# In silico affinity maturation of an antibody Fv against a bacterial GIY-YIG nuclease family protein

Target, a GIY-YIG nuclease family protein from bacteria: MTEDKFFVYILRSLRQSDKVYVGFTTNIQRRLDEHNAGTQTYFHRYAPWKLITYVVFHDRTTALAFEQYLKSPSGKAFAVKHLLPPVQN

Starting Fv, VH and VL, each numbered sequentially: VH: EVQLVESGGGLVQPGGSLKLSCAASGFPLGRFFSHWVRQASGKGLEWVGRIDSKADGGATAYAASMRGRLTISRDDSKNTAFLQMNSLKSDDTAMYYCVIIFSDSQRQWGQGTLVTVSS VL: DIVMTQSPLSLSVTPGEPASISCRSSQSDDETFLNFNFEWYLQKPGQSPQPLIYLVAFRASGVPDRFSGSGSGTDFTLKIIRVEAEDAGTYYCMQQLDWRLTFGQGTRLEIK

The two are predicted to dock like this:
């Protein structure tokens, strides 16, 4: 059975390990490759990026709402406590 | 199908009031931040303000130029956001859009509703 | 408050030639959770604005690959390799920071 998959993902910069990005995609590997491409100047100064975690949803609206939540102050706190490994310094 | 339909625009005299509506269908509006953006004829786009999602407490924020004259609200049972405008001035004449930013890659704009402030 | 400054404000281009539009932001994103989003929109006459580019360089769905975005820090550029008649309209840059939206003044692109 074919099911639609919607990914909410978290990246951590390998260059500056306190930098985190939260995004949404339907193709996780293609999206990671895009973030690590050297032509994307906004993300270039923190590349390479490592995929830390992702959550799969089968409902698009629920996935989008979760991405937005993770970008909010309460969602960031949740992510730090439960989704992100500790930053090594 | 995701849709946003603005309504409530029209002709109003300076000093008057209007309440604009943004009715959403195909998704629960209260799960997302809702924005209002306006555009005067022949002019650029100007952010007016927002209301946060229900999960983030439904707080509001406004552009500095709009402070004190506008109130944004949402009625989750009607899946509708509102922009209450008071003490209208002629330079408030514009097309008013509601905008939902679902993600870094997905946006929804309504068709707009025209507000004309003229004596 | 963030200020977005576009240049040029008006541009007339022969079909098939390149076009370039610059946008400068008064503030950059330096947060631990990067929530900065820099976007480009096209508004054709009589229509709502339509997304072209998000996250500085990613093309929105359905946008031809002749459109490209670049930039870093506070300086951003939209390029059209080969302008076509359907590209006419007004281009806006937009920055989303802390869920506040700021638009540039717009650049009107005219074809010949």
């Amino acid at each position: 059975m074919t099911e639609d998959k919607f990914f909410v993902y978290i990246l951590r910069s390998l260059r500056q390990s306190d930098k985190v990005y939260v995004g949404f995609t339907t193709n996780i590997q293609r999206r990671l490759d895009e973030h690590n491409a050297g032509t994307q100047t906004y993300f270039h100064r923190y590349a390479p990026w490592k995929l830390i975690t992702y959550v799969v949803f089968h409902d698009r609206t629920t996935a989008l709402a979760f991405e937005q939540y993770l970008k909010s102050p309460s969602g960031k706190a949740f992510a730090v406590k439960h989704l992100l490994p500790p930053v090594q310094n | 199908e995701v849709q946003l339909v603005e309504s409530g625009g029209g002709l109003v005299q300076p000093g008057g009031s209007l309440k604009l509506s943004c009715a959403a269908s195909g998704f629960p509006l209260g799960r997302f931040f809702s924005h209002w953006v306006r555009q005067a004829s022949g002019k650029g786009l100007e952010w007016v303000g927002r209301i946060d999602s229900k999960a983030d407490g439904g707080a509001t924020a406004y552009a500095a130029s709009m402070r004190g004259r506008l109130t944004i609200s949402r009625d989750d049972s009607k899946n509708t956001a509102f922009l209450q405008m008071n003490s209208l001035k002629s330079d408030d004449t514009a097309m008013y859009y509601c905008v939902i930013i679902f993600s870094d890659s997905q946006r929804q704009w309504g068709q707009g509703t025209l507000v004309t402030v003229s004596s | 408050d963030i200020v977005m400054t576009q240049s040029p404000l008006s541009l007339s281009v022969t079909p098939g030639e390149p076009a370039s539009i610059s946008c400068r932001s008064s503030q950059s994103d330096d947060e631990t959770f990067l929530n900065f989003n820099f976007e480009w929109y096209l508004q054709k006459p009589g229509q709502s604005p339509q997304p072209l580019i998000y996250l500085v360089a990613f093309r929105a769905s359905g946008v031809p690959d002749r459109f490209s975005g670049s930039g870093s820090g506070t300086d951003f550029t939209l390029k059209i390799i080969r302008v076509e008649a359907e590209d006419a309209g007004t281009y806006y840059c937009m920055q989303q920071l802390d869920w506040r939206l700021t638009f540039g003044q717009g650049t009107r692109l005219e074809i010949k």

Everything reported below is computed: a structure prediction model supplied both the poses and the verdicts, and no assay was run.

## 1. VL F58N

The F58N mutation in CDR-L2 left the mutant level with the incumbent, the starting design, which stayed in place. F58 had packed against target R31 and E34, whereas N58 only grazed E34. Elsewhere, VH D104 exchanged its salt bridge with target R31 for one with target K71, and VH R31 gained an H-bond to target T62. An aromatic ring was probably not essential beside two charged residues.

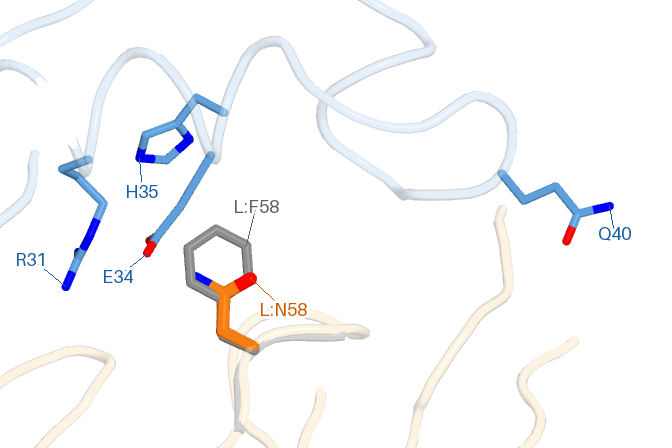
VL F58N near target R31, E34, H35 and Q40, with the old side chain in gray, the new one in orange and the target in blue. These views use one predicted model apiece and draw its polar contacts as dashes; only those that persist from model to model count as bonds in the text.

## 2. VL F33I + F36L

This double mutant, changed twice in CDR-L1, was disfavored by the calculation, and the incumbent stayed. F33 had packed against a largely nonpolar group, target V20, V22, K76, A79, V80 and L84, while F36 had rested on target Y42. With I33 and L36 the model gave no pose reliable enough to read. Both mutations replaced an aromatic ring with a smaller aliphatic chain, which may have weakened the packing, but the pair cannot show which one mattered.

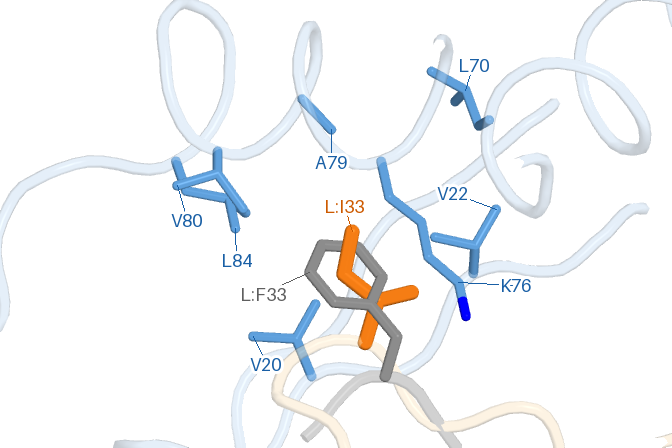
VL F33I beside target V20, V22, L70, K76, A79, V80 and L84.

## 3. VH F32H

F32H, in CDR-H1, was strongly disfavored by the calculation, so the incumbent was kept. The original ring had packed against target T61, L64, A65 and Q68, on a helical part of the surface. No dependable pose came back for H32, so its own contacts cannot be described. A likely reason is polarity: histidine is less suited than phenylalanine to a site lined partly by L64 and A65.

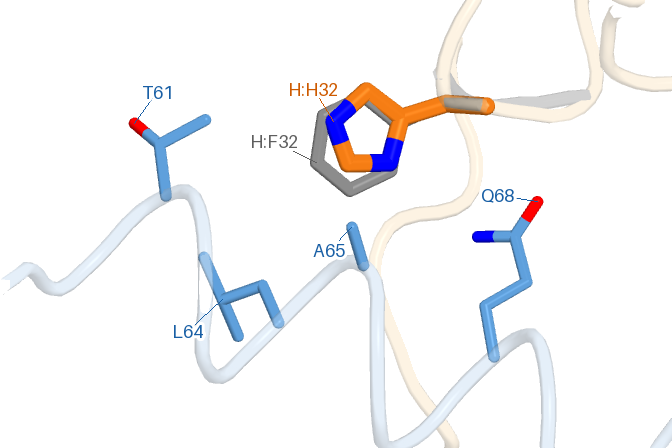
VH F32H, laid onto the earlier design's pose, near target T61, L64, A65 and Q68.

## 4. VL F36N

For F36N in CDR-L1, the calculation found no real difference, and the incumbent remained. F36 had packed on target Y42; N36 made only slight contact with it. VL F33 also lost its contact with target L84. Against that, VL N35 now packed on target K71, and VH D104 moved its salt bridge from target R31 to K71. These gains may have offset the lost aromatic contact.

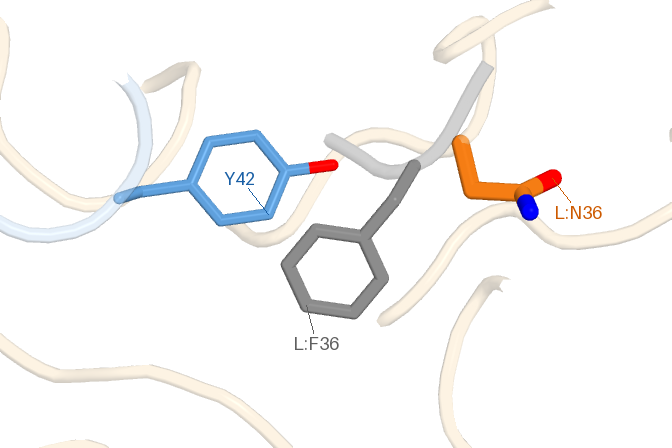
VL F36N beside target Y42.

## 5. VL F33Y + F58Y

This mutant, with one mutation in CDR-L1 and one in CDR-L2, scored on a par with the incumbent, which was retained. Y33 kept only K76 from the broad set of target residues that F33 had touched. Y58 left target R31 and E34, instead packing on target H35 and F43 and forming an H-bond to H35. VL E31 lost its salt bridge with target K76, while VH D104 again switched from target R31 to K71. New contacts at Y58 perhaps balanced those lost at Y33, though the pair does not separate the two effects.

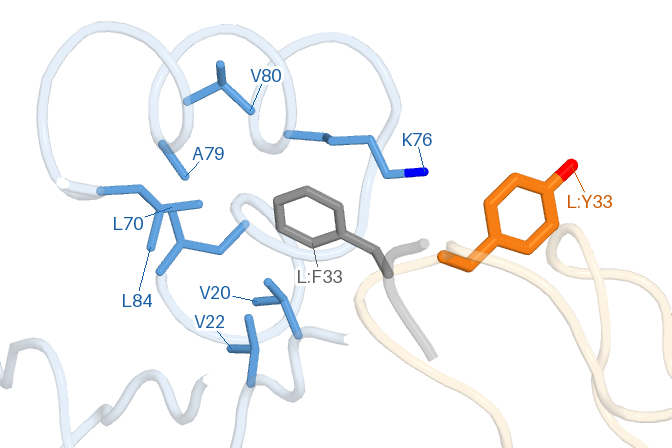
VL F33Y near target V20, V22, L70, K76, A79, V80 and L84.

## 6. VH F27I + F33Q

Two CDR-H1 mutations together were neither favored nor disfavored by the calculation, so the incumbent carried on. I27 packed on target T61, which F27 had only brushed. F33 had packed on target Q68 and made a backbone H-bond to it; Q33 kept little of either. Two contacts with target R31 also disappeared, the VH D104 salt bridge and the VL Y54 H-bond. The small gain at I27 does not obviously pay for all this, so the contacts leave the even result unexplained.

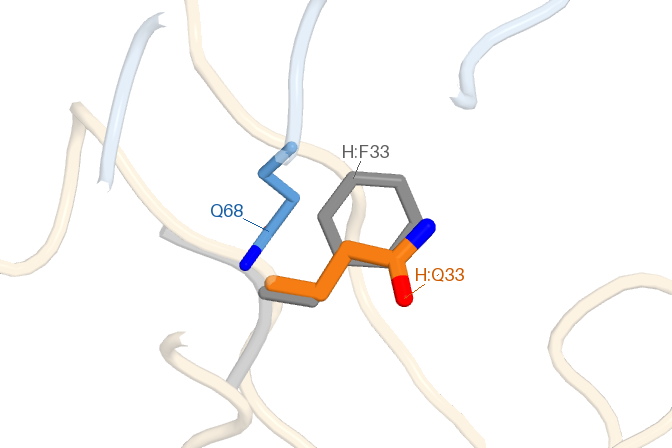
VH F33Q beside target Q68.

## 7. VH D56A

D56A, in CDR-H2, was favored by the calculation, and this mutant became the new incumbent. D56 had formed an H-bond to target S72. A56 gave that up and sat only lightly against target Y69, S72 and S74. Counting contacts would not have predicted the gain. One possible reason is that a charged side chain loses favorable contact with water at an interface, and a single H-bond may not have repaid that cost.

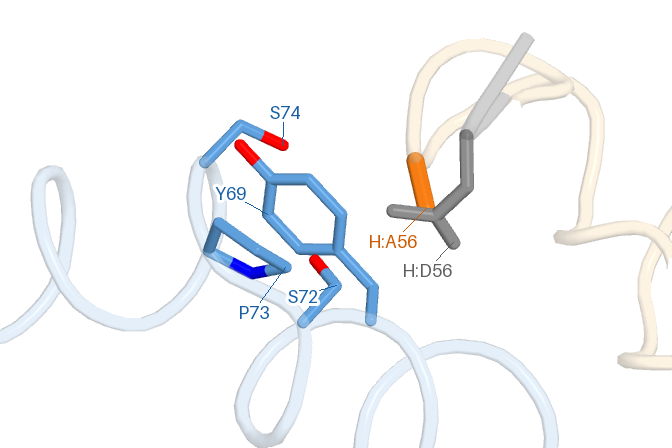
VH D56A near target Y69, S72, P73 and S74.

## 8. VH S103K

The S103K mutation in CDR-H3 was strongly disfavored by the calculation, leaving the D56A design as incumbent. S103 was small and made only slight contact with target L64 and E67. Lysine could in principle have paired with the negative E67, yet the model returned no trustworthy pose. The simplest inference is one of size: a long, charged chain may not have fitted where a small one had sat.

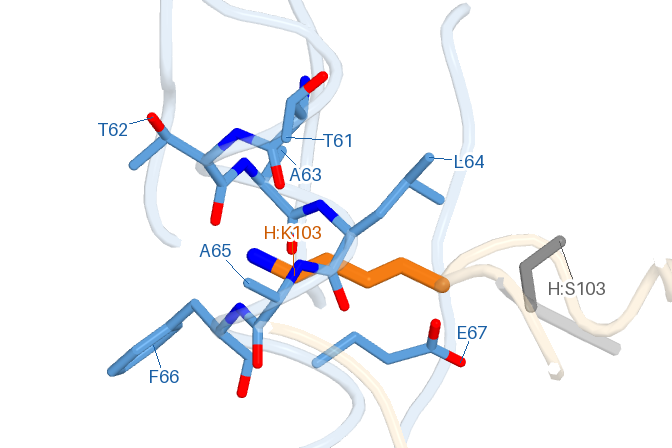
VH S103K, laid onto the earlier design's pose, near target T61 to E67.

## 9. VL F33H + A57S

Joining a CDR-L1 mutation to one in CDR-L2 gave a mutant about equal to the incumbent, which was not replaced. H33 lost nearly all of F33's packing, retaining a faint contact with target V20. S57 packed on target Q40, where A57 had made no steady contact. Backbone H-bonds from VL D29 to target Y42, E31 to K19 and T32 to V20 were lost as well. The listed contacts do not account for so little change.

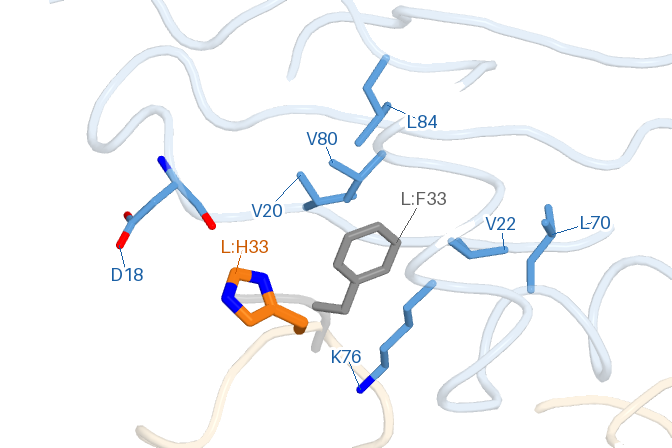
VL F33H near target D18, V20, V22, L70, K76, V80 and L84.

## 10. VL F58R

F58R, in CDR-L2, was favored by the calculation and carried forward as the new incumbent, on top of VH D56A. In the previous incumbent, F58 had only skimmed target R31. R58 formed a salt bridge with target E34, although it also came close to R31, which carries the same charge. The attraction to E34 probably outweighed the repulsion from R31.

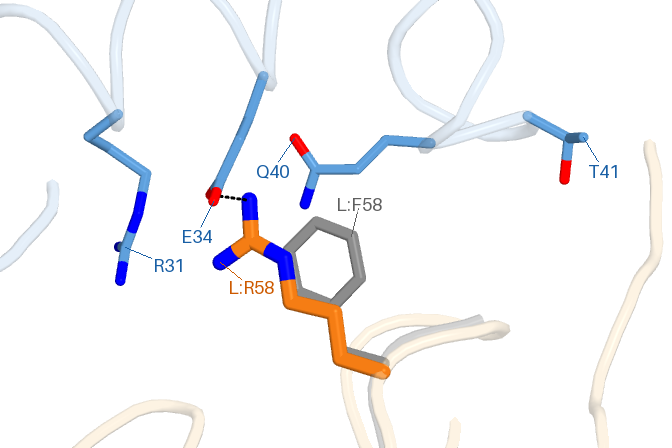
VL F58R near target R31, E34, Q40 and T41.

## 11. VH F32D

At the CDR-H1 position already tested with histidine, F32D was strongly disfavored by the calculation, and the incumbent held. F32 still packed on target T61, L64, A65 and Q68. Again the model produced no pose firm enough to interpret. Aspartate is small and charged, so it probably could not replace an aromatic ring against L64 and A65, which fits the earlier F32H result.

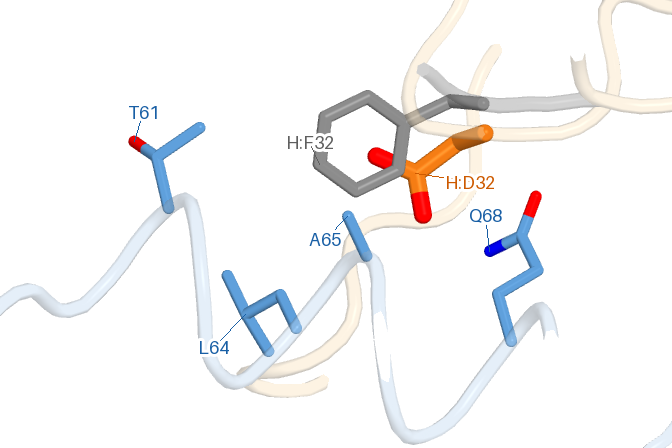
VH F32D, laid onto the earlier design's pose, near target T61, L64, A65 and Q68.

## 12. VL D29G

D29G in CDR-L1 made no appreciable difference to the calculation, and the incumbent stayed. D29 had lightly touched target Y42 and Y46; G29 kept only the touch on Y42. VL N35 gained an H-bond to the backbone of target K71, while VL D30 lost its backbone H-bond to target K19. Since D29's side chain had contributed little, removing it probably cost little.

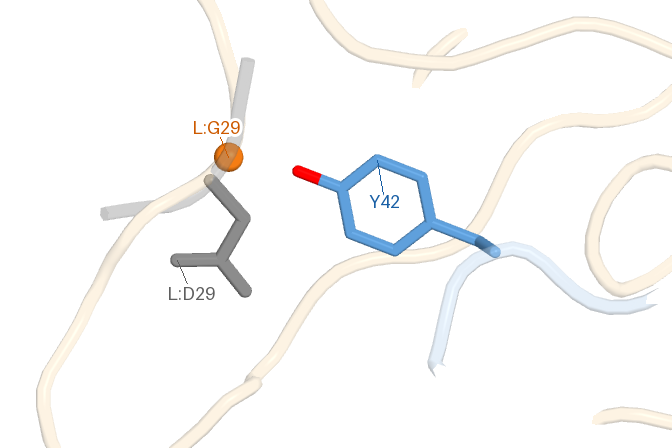
VL D29G beside target Y42.

## 13. VL E31G + T32M

This pair of neighboring CDR-L1 mutations was favored by the calculation, and the mutant became the new incumbent. G31 kept the backbone H-bond that E31 had made to target K19. M32 likewise kept T32's backbone pairing with target V20, and its side chain added packing on V20 and V80. VH D104 gained a salt bridge with target K71, and VH R31 an H-bond to T62, while VL F33 lost contact with L84 and VL L34 with F43. Methionine's nonpolar contacts may have helped, but the mutations were not tested apart.

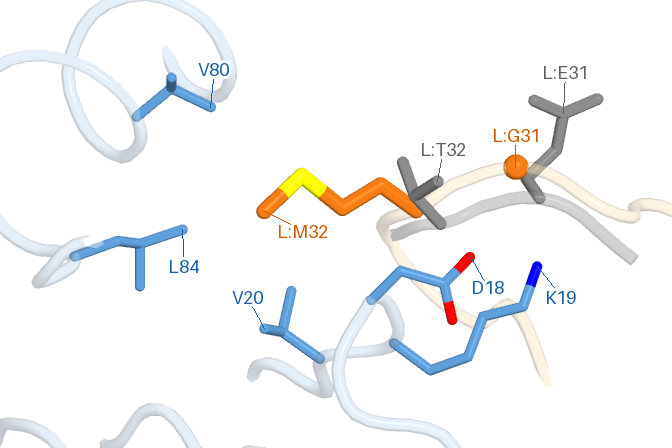
VL E31G and T32M near target D18, K19, V20, V80 and L84.

## 14. VH R31L

R31L, in CDR-H1, matched the incumbent in the calculation without displacing it. R31 had made an H-bond to target T62 and packed on target A65. L31 kept the packing but not the H-bond, and nearby VH P28 lost its contact with target T61. The nonpolar contact with A65 perhaps supplied much of what this position offered.

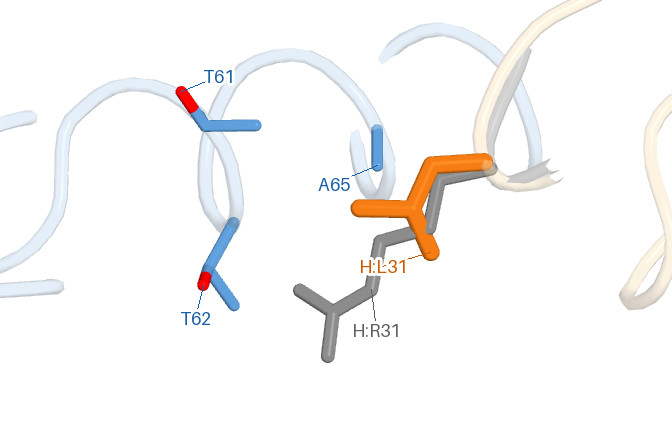
VH R31L near target T61, T62 and A65.

## 15. VH A55L

For A55L in CDR-H2, the outcome was again a near tie, and the incumbent stayed. A55 had only lightly met target Y69 and S74, whereas L55 packed properly on Y69. The larger nonpolar side chain gained a contact that the calculation did not reward, and the contacts do not show why.

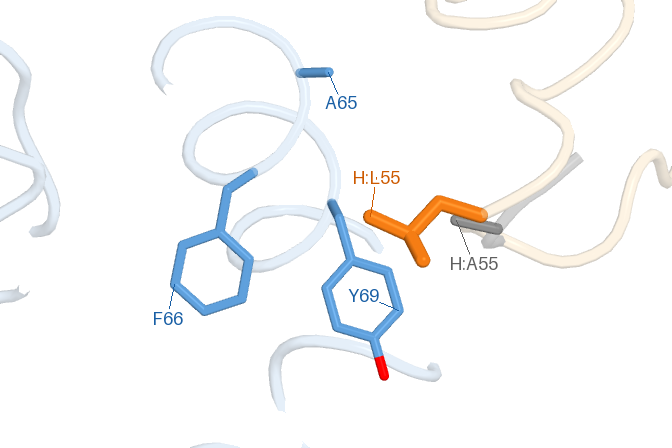
VH A55L near target A65, F66 and Y69.

## 16. VL F33W

F33W, in CDR-L1, was disfavored by the calculation, so the incumbent was retained. W33 still packed on target V20, V22, K76 and A79, and it exchanged V80 for L84. However, VL M32 lost its packing on V80, and VH D104 lost its salt bridge with target K71. Tryptophan's greater bulk may have disturbed an arrangement that already suited phenylalanine.

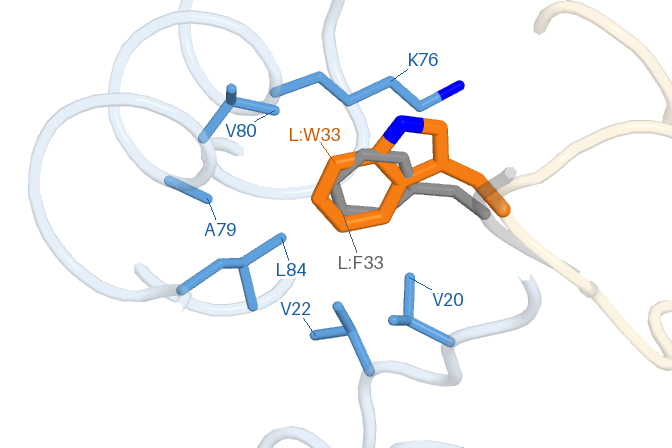
VL F33W near target V20, V22, K76, A79, V80 and L84.

## 17. VH R31L + VL R58S

This mutant combined the CDR-H1 mutation seen before with a new one in CDR-L2, and the calculation placed it level with the incumbent, which stayed. L31 again packed on target A65 without the H-bond to T62, and VH P28 again lost T61. R58 had been close to the like-charged target R31; S58 made only faint contact with target Q40 and Y42, while VL A57 packed on Y42. Relief from the like charge may have offset the loss of arginine's other interactions.

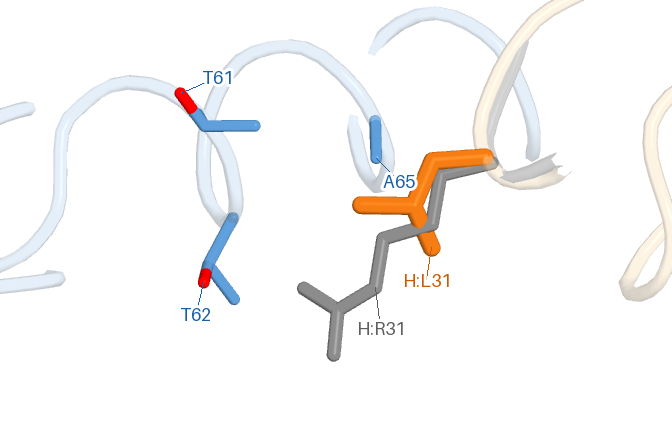
VH R31L near target T61, T62 and A65.

## The overall best

The best design was the incumbent from the thirteenth trial, carrying VH D56A and VL E31G, T32M and F58R. It was strongly favored over the start by the calculation, with moderate confidence in its predicted interface.

VH: EVQLVESGGGLVQPGGSLKLSCAASGFPLGRFFSHWVRQASGKGLEWVGRIDSKAAGGATAYAASMRGRLTISRDDSKNTAFLQMNSLKSDDTAMYYCVIIFSDSQRQWGQGTLVTVSS VL: DIVMTQSPLSLSVTPGEPASISCRSSQSDDGMFLNFNFEWYLQKPGQSPQPLIYLVARRASGVPDRFSGSGSGTDFTLKIIRVEAEDAGTYYCMQQLDWRLTFGQGTRLEIK

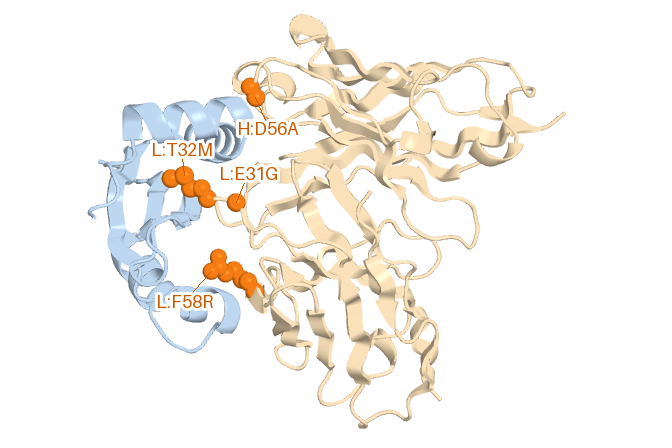
The whole final complex, with the target in pale blue, the binder in pale orange and the side chains that differ from the start as orange spheres.

## What this target wants from a binder

The clearest preference was for an aromatic side chain at VH 32, facing target T61, L64, A65 and Q68. Both polar replacements, histidine and aspartate, were strongly disfavored. At VH 103 the predictions favored keeping a small serine over a long, charged lysine. At VH 56 they favored small, nonpolar alanine over aspartate, even at the cost of an H-bond.

On the light chain, VL 31 and 32 met target K19 and V20 through their backbones. Glycine and methionine there were favored as a pair, so their separate shares are unknown. VL 33 faced a mostly nonpolar patch, and phenylalanine was never bettered. Tryptophan alone was disfavored, isoleucine failed only alongside F36L, and tyrosine and histidine broke even in pairs.

VL 58 favored arginine over phenylalanine near target E34, but that salt bridge was absent from the final predicted interface, and serine drew level when paired with VH R31L. Arginine is therefore a reasonable choice there, not a firm requirement. VH 31, VH 55, VL 29 and VL 36 each tolerated the single change tried.

In short, the predictions favor keeping the VH F32 anchor, filling the patch around target V20 and V80 with nonpolar side chains of moderate size, and avoiding both long charged chains at VH 103 and a buried charge at VH 56. More contacts did not always mean a better predicted result.